Editing an antibody against a phage connector protein

The target is a phage gp6-like head-tail connector protein, possibly one domain of it: MSDLLEDVSNFLDITWDMDIRERKKLSGIVERGKAYLEGKIGFCDFESETQEKELLLNYCMYARAGQVDEFIQNYKSEIISLQMRSFRRKAGGCDAKT

The starting antibody Fv, numbered sequentially along each chain, is: VH: EVQLEQSGAELMKPGASVKISCKATGYNYELKISEWIKQRPGHSLEWIGEIDIKSGQAYYNEKVKGKVTFTADASSNTAYMQLSSLTSEDSAVYYCARYYDSSEYWGQGTTLTVSS VL: DIELTQSPATLSVTPGDSVSLSCRASQSVEDDLHWYQQKSHESPRLLIKYASILSSGIPSRFSGSGSGTDFTLSINSVETEDFGVYFCQQEDDSSDTFGGGTKLDIK

The predicted pose of the binder on its target:
């Protein structure tokens, strides 16, 4: 069973037991990251080891440092690549949509 | 399906203490944080505080310091809120809520009436 | 502490109307602002989290906008099931605060 918040915590090297407020703050960063990426890309799989999960982990790292604008700038090409994946699914998925 | 079952309504005298329970069922994954919210008739919602069910760590609204104590029993997935030194200002509906994986679950509410 | 002021206190509409509800914070809360719906004799239900993120299972006719101090909940084409009271909520490092609520009534 994958716990996304635990995966983010591990990626950020959080080795201590977070208190309730620390956990809620990190959870909020994760929720904002998911919404941002879903808004840009469409469907995202954050449970498997996907490119969009990698983006989410990095989003959380930048967001925790107050640098979401820098994330957007630094990962623009990766986001475009995933947007193009979603476009290809939509364009080539007419027979798969049934 | 996750369900939060709160203990039943309470009618209490001023000065007494009461303990309200909130048990989570219908899901085999632990809901870690229990939130507690007060709503007096005709008033808005008031956050009381929260407890981590597993660790027992609790965090309280400063306005309820000394009035409220949270406890939990992780093995039964149950959170408890005790209110002491009851006054008429404690008459309200009390809700528990739990948050997991983008979803928020609420109990049905427990009505507390404090009267002479 | 941060105060949340909701307006109007009551809003009367006919099903099919589109409405906007306001929440104003006494100081910036960035986007840590959430919206709840409470129908008569029911527990609150989370509609919108972090100003604009639609909660799971909530119809797309609900949307949220704003940041800082001014926030709006919008309902496009109100349905009969939408009548009730709407609360905004903010979280900070030490406590949570709810607004006074906006009652959405049928005209």
């Amino acid at each position: 069973m994958s716990d996304l918040l635990e995966d983010v915590s591990n990626f950020l090297d959080i080795t201590w037991d977070m208190d309730i407020r620390e956990r809620k703050k990190l959870s909020g960063i994760v929720e904002r990251g998911k919404a941002y990426l879903e808004g840009k890309i469409g469907f995202c799989d954050f449970e498997s080891e996907t490119q969009e999960k990698e983006l989410l982990l990095n989003y959380c790292m930048y967001a925790r440092a107050g640098q979401v604008d820098e994330f957007i700038q630094n990962y623009k090409s990766e986001i475009i690549s995933l947007q193009m994946r979603s476009f290809r699914r939509k364009a080539g998925g007419c027979d798969a949509k049934t | 399906e996750v369900q939060l079952e709160q203990s039943g309504a309470e009618l209490m005298k001023p000065g007494a203490s009461v303990k309200i329970s909130c048990k989570a069922t219908g899901y085999n994954y632990e809901l870690k944080i229990s939130e507690w919210i007060k709503q007096r008739p005709g008033h808005s919602l008031e956050w009381i505080g929260e407890i981590d069910i597993k660790s027992g760590q609790a965090y309280y609204n400063e306005k309820v310091k000394g009035k409220v104590t949270f406890t939990a029993d992780a093995s039964s997935n149950t959170a408890y809120m005790q209110l002491s030194s009851l006054t008429s200002e404690d008459s309200a509906v009390y809700y528990c809520a739990r948050y997991y994986d983008s979803s928020e679950y609420w109990g049905q509410g427990t009505t507390l009436t404090v009267s002479s | 502490d941060i105060e949340l002021t909701q307006s109007p206190a009551t809003l009367s509409v006919t099903p099919g109307d589109s409405v906007s509800l306001s929440c104003r914070a006494s100081q910036s809360v960035e986007d840590d602002l959430h919206w709840y719906q409470q129908k008569s004799h029911e527990s609150p239900r989370l509609l919108i989290k972090y100003a604009s993120i639609l909660s799971s299972g909530i119809p797309s006719r609900f949307s949220g906008s704003g940041s800082g101090t001014d926030f709006t909940l919008s309902i496009n084409s109100v349905e009969t099931e939408d009548f009730g009271v709407y609360f905004c909520q903010q979280e900070d490092d030490s406590s949570d605060t709810f607004g006074g609520g906006t009652k959405l009534d049928i005209k």

Every structure here is computed, and every verdict on binding comes from a predicted interface rather than a measurement.

In what direction, if any, would heavy-chain Y59R + Y99R + D101N + S102N move binding? In neither; predicted binding stays put. Both arginines land near the like charge of target K24, and salt bridges to target R21 disappear. New contacts may compensate: R59 packs against target I20, and N101 hydrogen-bonds to target K34. The starting design remains the parent sequence, the one that each new variant edits and is compared with.

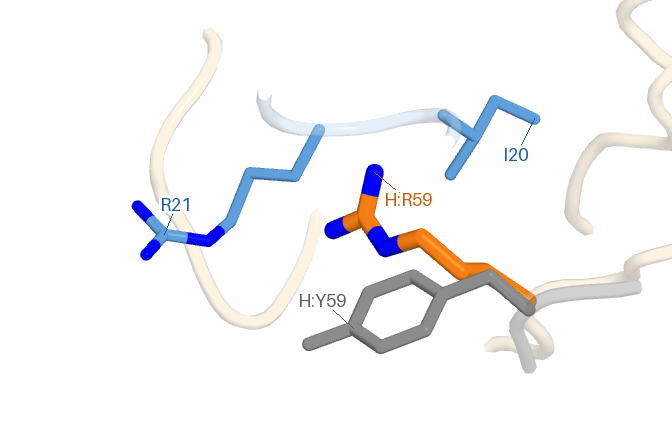
Heavy-chain Y59R beside target I20 and R21, with the old side chain gray, the new one orange and the target's residues blue. In every panel, a dashed line is a polar contact in that particular model; the text follows the consensus of the predictions, so the two can differ.

Will heavy-chain I51F + light-chain S95Q let the binder engage the target more strongly? No, about as strongly, the prediction says. Before and after, heavy-chain position 51 only grazes target I20 and light-chain position 95 only grazes target R21, so there is probably little to gain or lose.

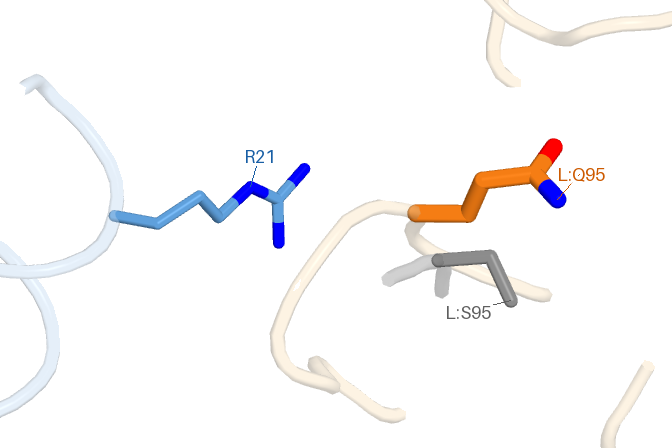
Light-chain S95Q beside target R21.

Is complex formation favoured or disfavoured by heavy-chain E50Q? Disfavoured, as modelled. This CDR-H2 glutamate rests against target I20 and forms salt bridges with target R21 and K24. Glutamine keeps the shape and the packing but offers only a hydrogen bond to R21. The lost charge is the likely cost, despite contacts gained by CDR-H3.

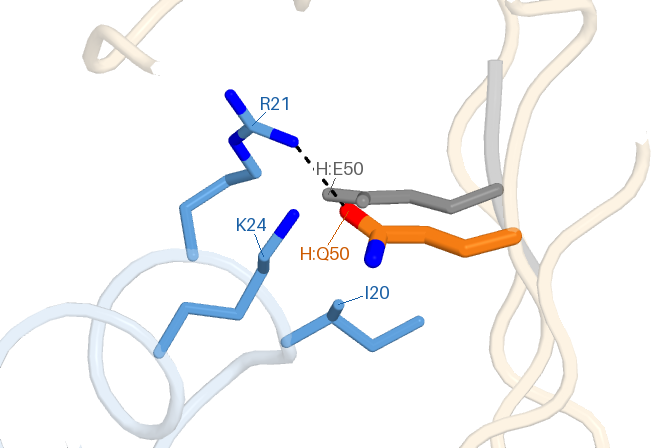
Heavy-chain E50Q with target I20, R21 and K24.

Might heavy-chain Y29R + light-chain E91D + D92N + S95D be expected to bind more poorly? No; binding should be similar. The arginine reaches target M1 and the backbone of S2, which the tyrosine did not. Meanwhile, the shorter light-chain D91 loses the salt bridge to target K24, and N92 loses a backbone hydrogen bond to target R21. Gains and losses may cancel.

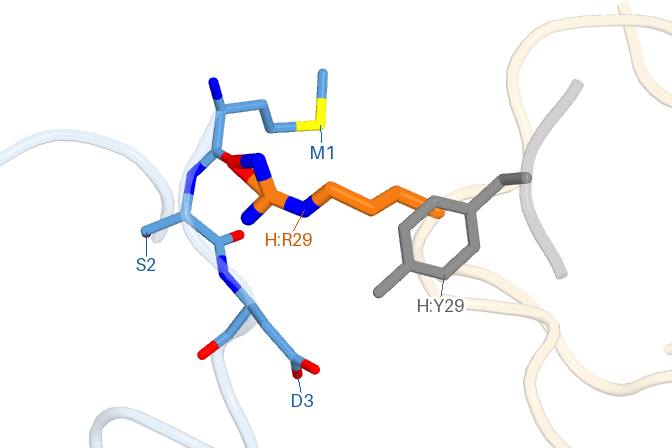
Heavy-chain Y29R with target M1, S2 and D3.

What would you predict for heavy-chain Y29P + I33L + E35A + Y99R? Probably no change in engagement. Alanine gives up the salt bridge to target K24, but leucine packs against K24 as well as target I20, and heavy-chain D52 pairs with target R23. Neither P29 nor R99 holds a steady contact. In this company, E35 appears dispensable.

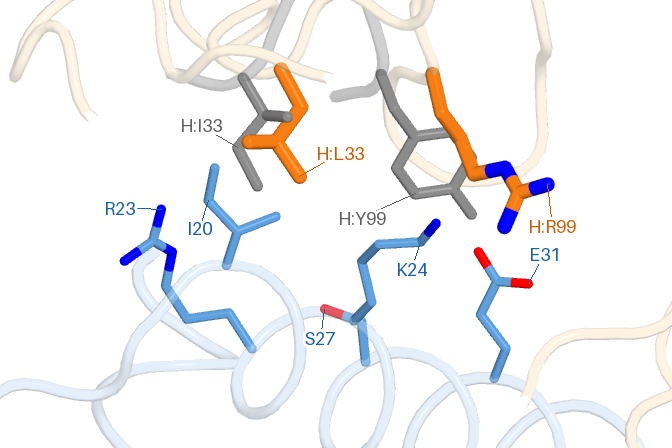
Heavy-chain I33L and Y99R with target I20, R23, K24, S27 and E31.

Which way, if any, would heavy-chain E50P + Y59N shift binding? Neither way, in the prediction. Proline still touches target I20 but cannot form salt bridges with target R21 and K24; N59 hardly contacts the target, while heavy-chain Q57 joins the packing on I20. The contacts do not explain why this passes when E50Q does not, so losing that charge is not invariably costly.

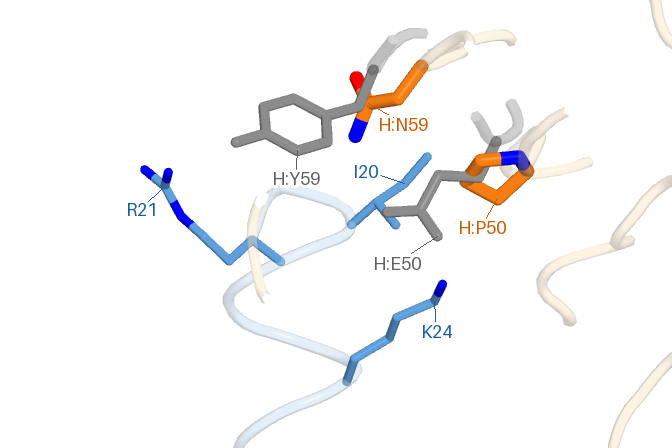
Heavy-chain E50P and Y59N with target I20, R21 and K24.

Will heavy-chain I33R + light-chain I53F tighten the binder's hold? No, the predicted hold is weaker. Arginine keeps the packing on target I20 but brings a positive charge against target K24. In CDR-L2, phenylalanine meets target A35 as isoleucine did, with a bulkier, flatter side chain. Either edit could be responsible.

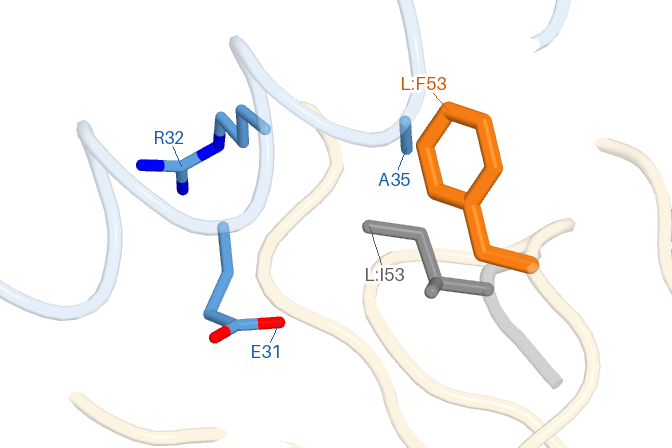
Light-chain I53F with target E31, R32 and A35.

Is the complex favoured or disfavoured by heavy-chain D101T + light-chain I53F? The prediction disfavours it. Position 101, in CDR-H3, remains marginal, F53 again meets target A35, and heavy-chain D52 loses its packing on target I20. Suspicion falls on I53F, shared with the previous variant, though neither isolates it.

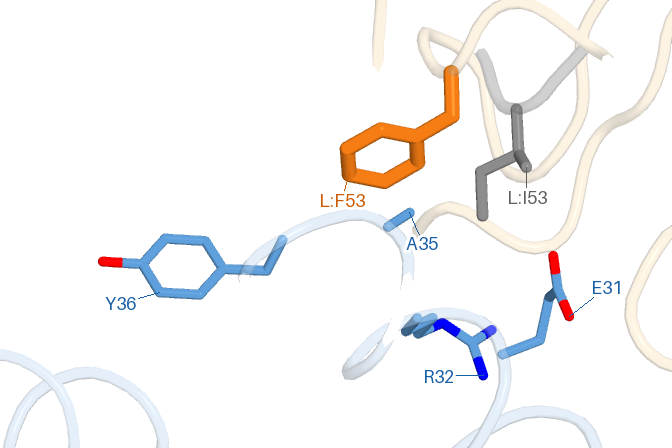
Light-chain I53F with target E31, R32, A35 and Y36.

Should we expect light-chain Y50N to bind more poorly? Yes, far poorer binding is expected, and the binder can no longer be placed with confidence. The tyrosine lies across target G28, E31 and R32. A glycine leaves an open patch on a helix that suits a broad ring, and small, polar asparagine presumably cannot cover it.

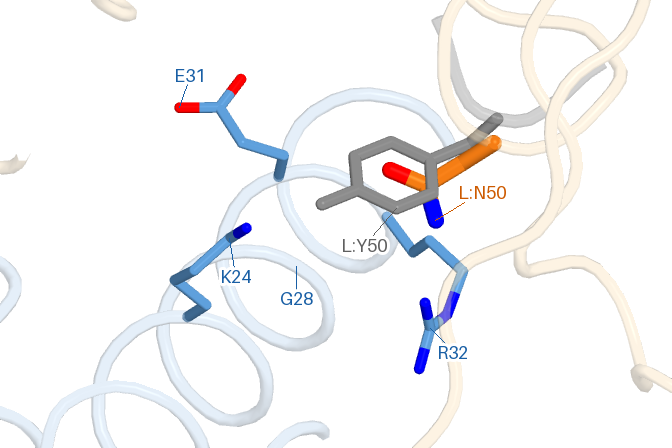
Light-chain Y50N with target K24, G28, E31 and R32.

What follows for engagement from heavy-chain D101K + light-chain D92W? Probably weaker engagement. Neither new side chain finds a steady partner. The backbone hydrogen bond from light-chain position 92 to target R21 goes, as does the salt bridge from light-chain D32 to target R32. Tryptophan may disturb CDR-L3, but the charge reversal could also contribute.

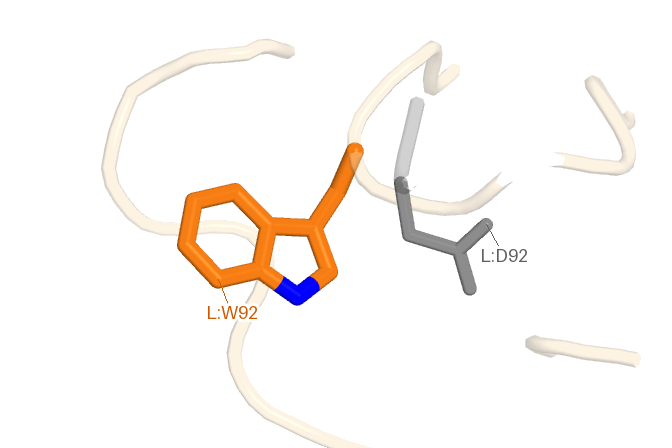
Light-chain D92W, with no target residue close enough to be drawn.

In what direction, if any, would light-chain D92G move binding? Upward, by prediction. The hydrogen bond to target R21 runs through the backbone, so it survives removal of the side chain. That unchanged contact does not explain the gain; perhaps glycine lets the loop settle, or relieves crowding among its acidic residues. This variant becomes the parent sequence.

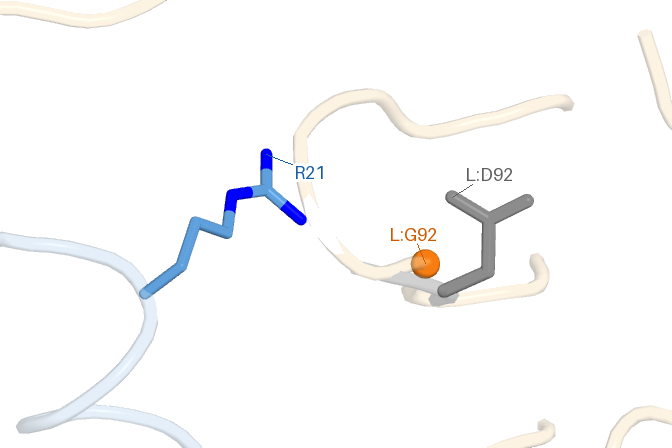
Light-chain D92G beside target R21.

Will heavy-chain S102D + light-chain I53W + S94F + D96G strengthen engagement? No, predicted engagement is far weaker, with no trustworthy arrangement of the complex. In the parent sequence, S102 hydrogen-bonds to target E31, I53 fits against target E31, R32 and A35, S94 skims target R21, and D96 forms a salt bridge with it. An acid facing E31, added bulk and a deleted charge are all plausible causes.

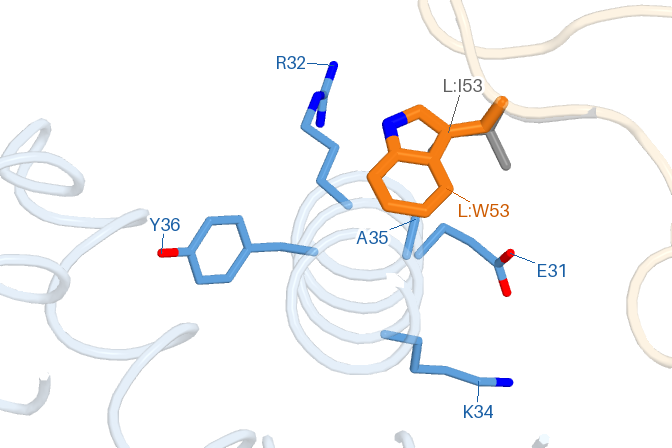
Light-chain I53W, laid onto the parent sequence's pose, with target E31, R32, K34, A35 and Y36.

Is complex formation helped or hindered by heavy-chain K32R + light-chain S95Q? Helped, as computed. The CDR-H1 lysine merely sat near the like charge of target R23. Arginine has the same neighbour, but packs against it and reaches target D17 for a salt bridge. Q95 loses serine's backbone hydrogen bond to target R21, while light-chain D96 replaces E91 in pairing with target K24. Arginine looks the likelier contributor, though it is not tested alone. Both edits enter the parent sequence.

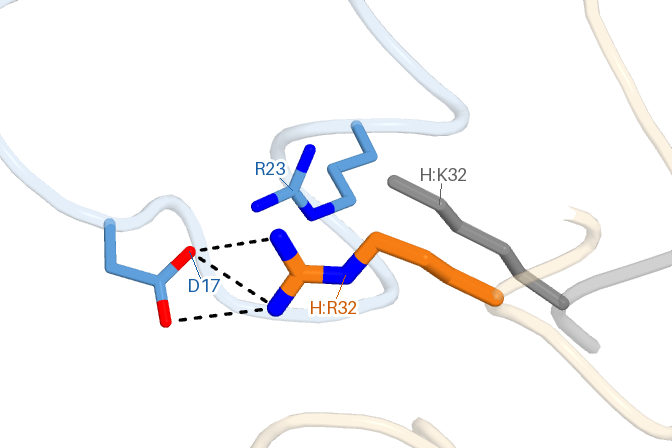
Heavy-chain K32R with target D17 and R23.

Might heavy-chain E50M + S102G be expected to bind more poorly? Yes, poorer binding is expected. Methionine lies against target I20, R21 and K24 but forms no salt bridges, and glycine gives up most of serine's contact with target E31. The added nonpolar contact seemingly fails to repay these losses.

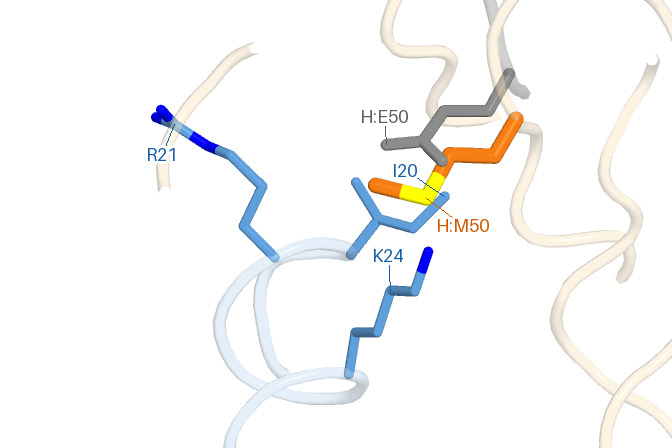
Heavy-chain E50M with target I20, R21 and K24.

What do you predict for heavy-chain E30H? Probably no change in engagement. Glutamate has no steady partner, whereas histidine packs against target D3 and hydrogen-bonds to it. A new contact at the rim, perhaps competing with water, need not add strength. The parent sequence is unchanged.

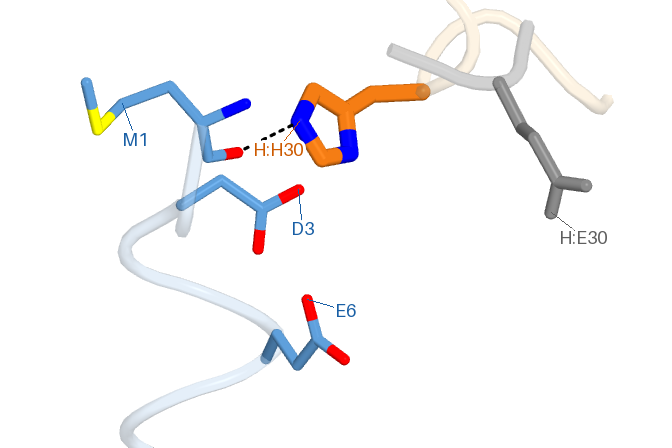
Heavy-chain E30H with target M1, D3 and E6.

Where, if anywhere, would heavy-chain N28V + I33L + Y59F + D101N take binding? Downward, in the model. Position 28 still only brushes target M1. Leucine loses isoleucine's contact with target R23, phenylalanine loses tyrosine's with target I20, and N101 lacks the backbone hydrogen bond to target S27. Thinner packing may be the cause, although I33L and D101N each appeared in a neutral variant earlier.

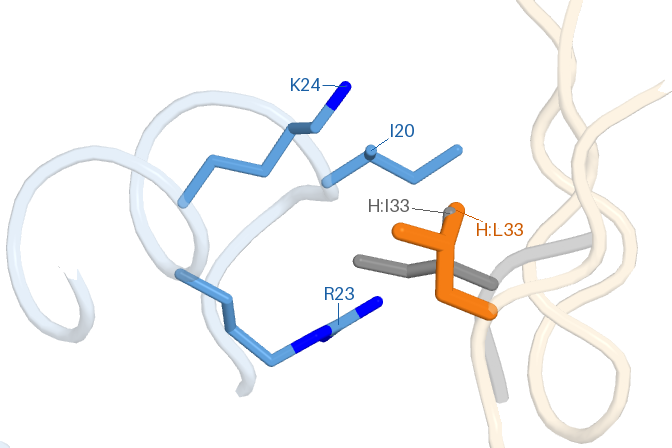
Heavy-chain I33L with target I20, R23 and K24.

Will heavy-chain E30H + D101S + light-chain D32N + D93E let the binder engage more strongly? Yes, more strongly, as predicted. Histidine packs against target D3. Serine removes a negative charge near target E31, though the backbone hydrogen bond to target S27 goes too. N32 trades a salt bridge with target R32 for a hydrogen bond, and position 93 stays peripheral. Since E30H alone is neutral, the gain presumably needs the other edits, perhaps through reduced repulsion. All four join the parent sequence.

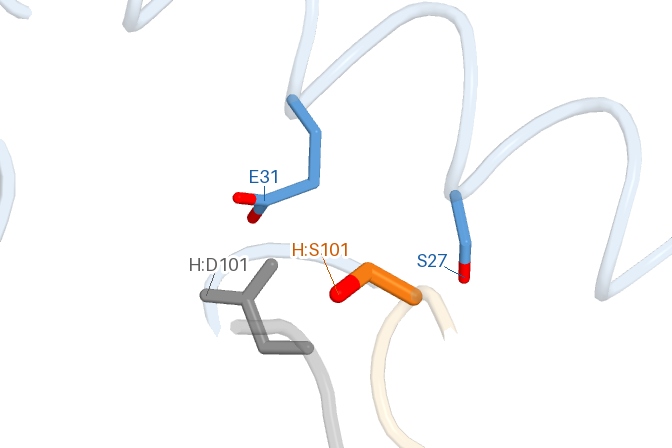
Heavy-chain D101S with target S27 and E31, the old binder laid onto the new pose.

Is complex formation favoured or disfavoured by light-chain I53L? Disfavoured, according to the prediction. Isoleucine packs against target R32 and A35; leucine keeps A35 but trades R32 for E31. Size and hydrophobicity hardly change, so the position of the branch appears to matter. The edit is dropped.

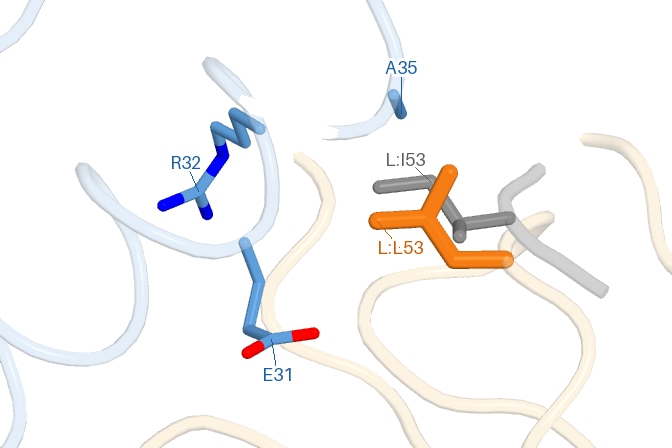
Light-chain I53L with target E31, R32 and A35.

The best design therefore carries heavy-chain E30H + K32R + D101S and light-chain D32N + D92G + D93E + S95Q. It has a confidently modelled interface and is predicted to bind far better than the starting design.

Its sequence is: VH: EVQLEQSGAELMKPGASVKISCKATGYNYHLRISEWIKQRPGHSLEWIGEIDIKSGQAYYNEKVKGKVTFTADASSNTAYMQLSSLTSEDSAVYYCARYYSSSEYWGQGTTLTVSS VL: DIELTQSPATLSVTPGDSVSLSCRASQSVEDNLHWYQQKSHESPRLLIKYASILSSGIPSRFSGSGSGTDFTLSINSVETEDFGVYFCQQEGESQDTFGGGTKLDIK

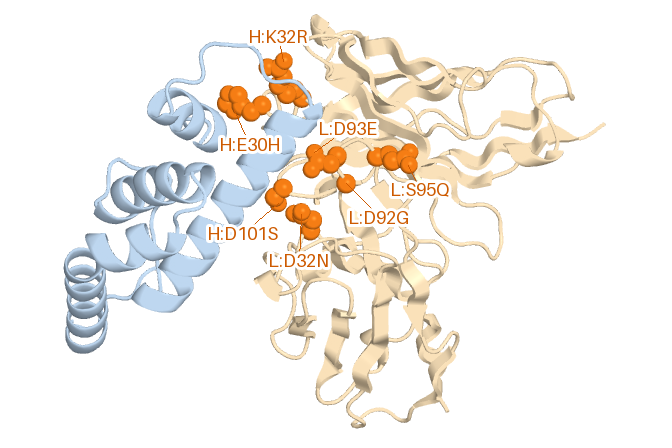
The whole final complex, with the target pale blue, the binder pale orange and side chains that differ from the start as orange spheres.

What, then, does this target want? Along its helix from G28 to A35, the predictions favor the aromatic ring of light-chain Y50 and the branched shape of light-chain I53, flanked by light-chain K49 pairing with target E31 and light-chain D31 and N32 meeting target R32. Around target I20, they favor packing from heavy-chain I33, Q57 and Y59. The basic target residues R21, R23 and K24 are met by acids at heavy-chain 35, 50 and 52 and light-chain 96, though not every salt bridge is essential. Glycine suits light-chain 92, where the backbone makes the contact. Arginine at heavy-chain 32, reaching target D17, and a small neutral residue at heavy-chain 101, near target E31, are supported only in combination with other edits.

The predictions argue against shrinking light-chain Y50 to asparagine, replacing light-chain I53 even with leucine, or swapping heavy-chain E50 for glutamine. Less certainly, they discourage arginine at heavy-chain 33 and bulk at light-chain 92.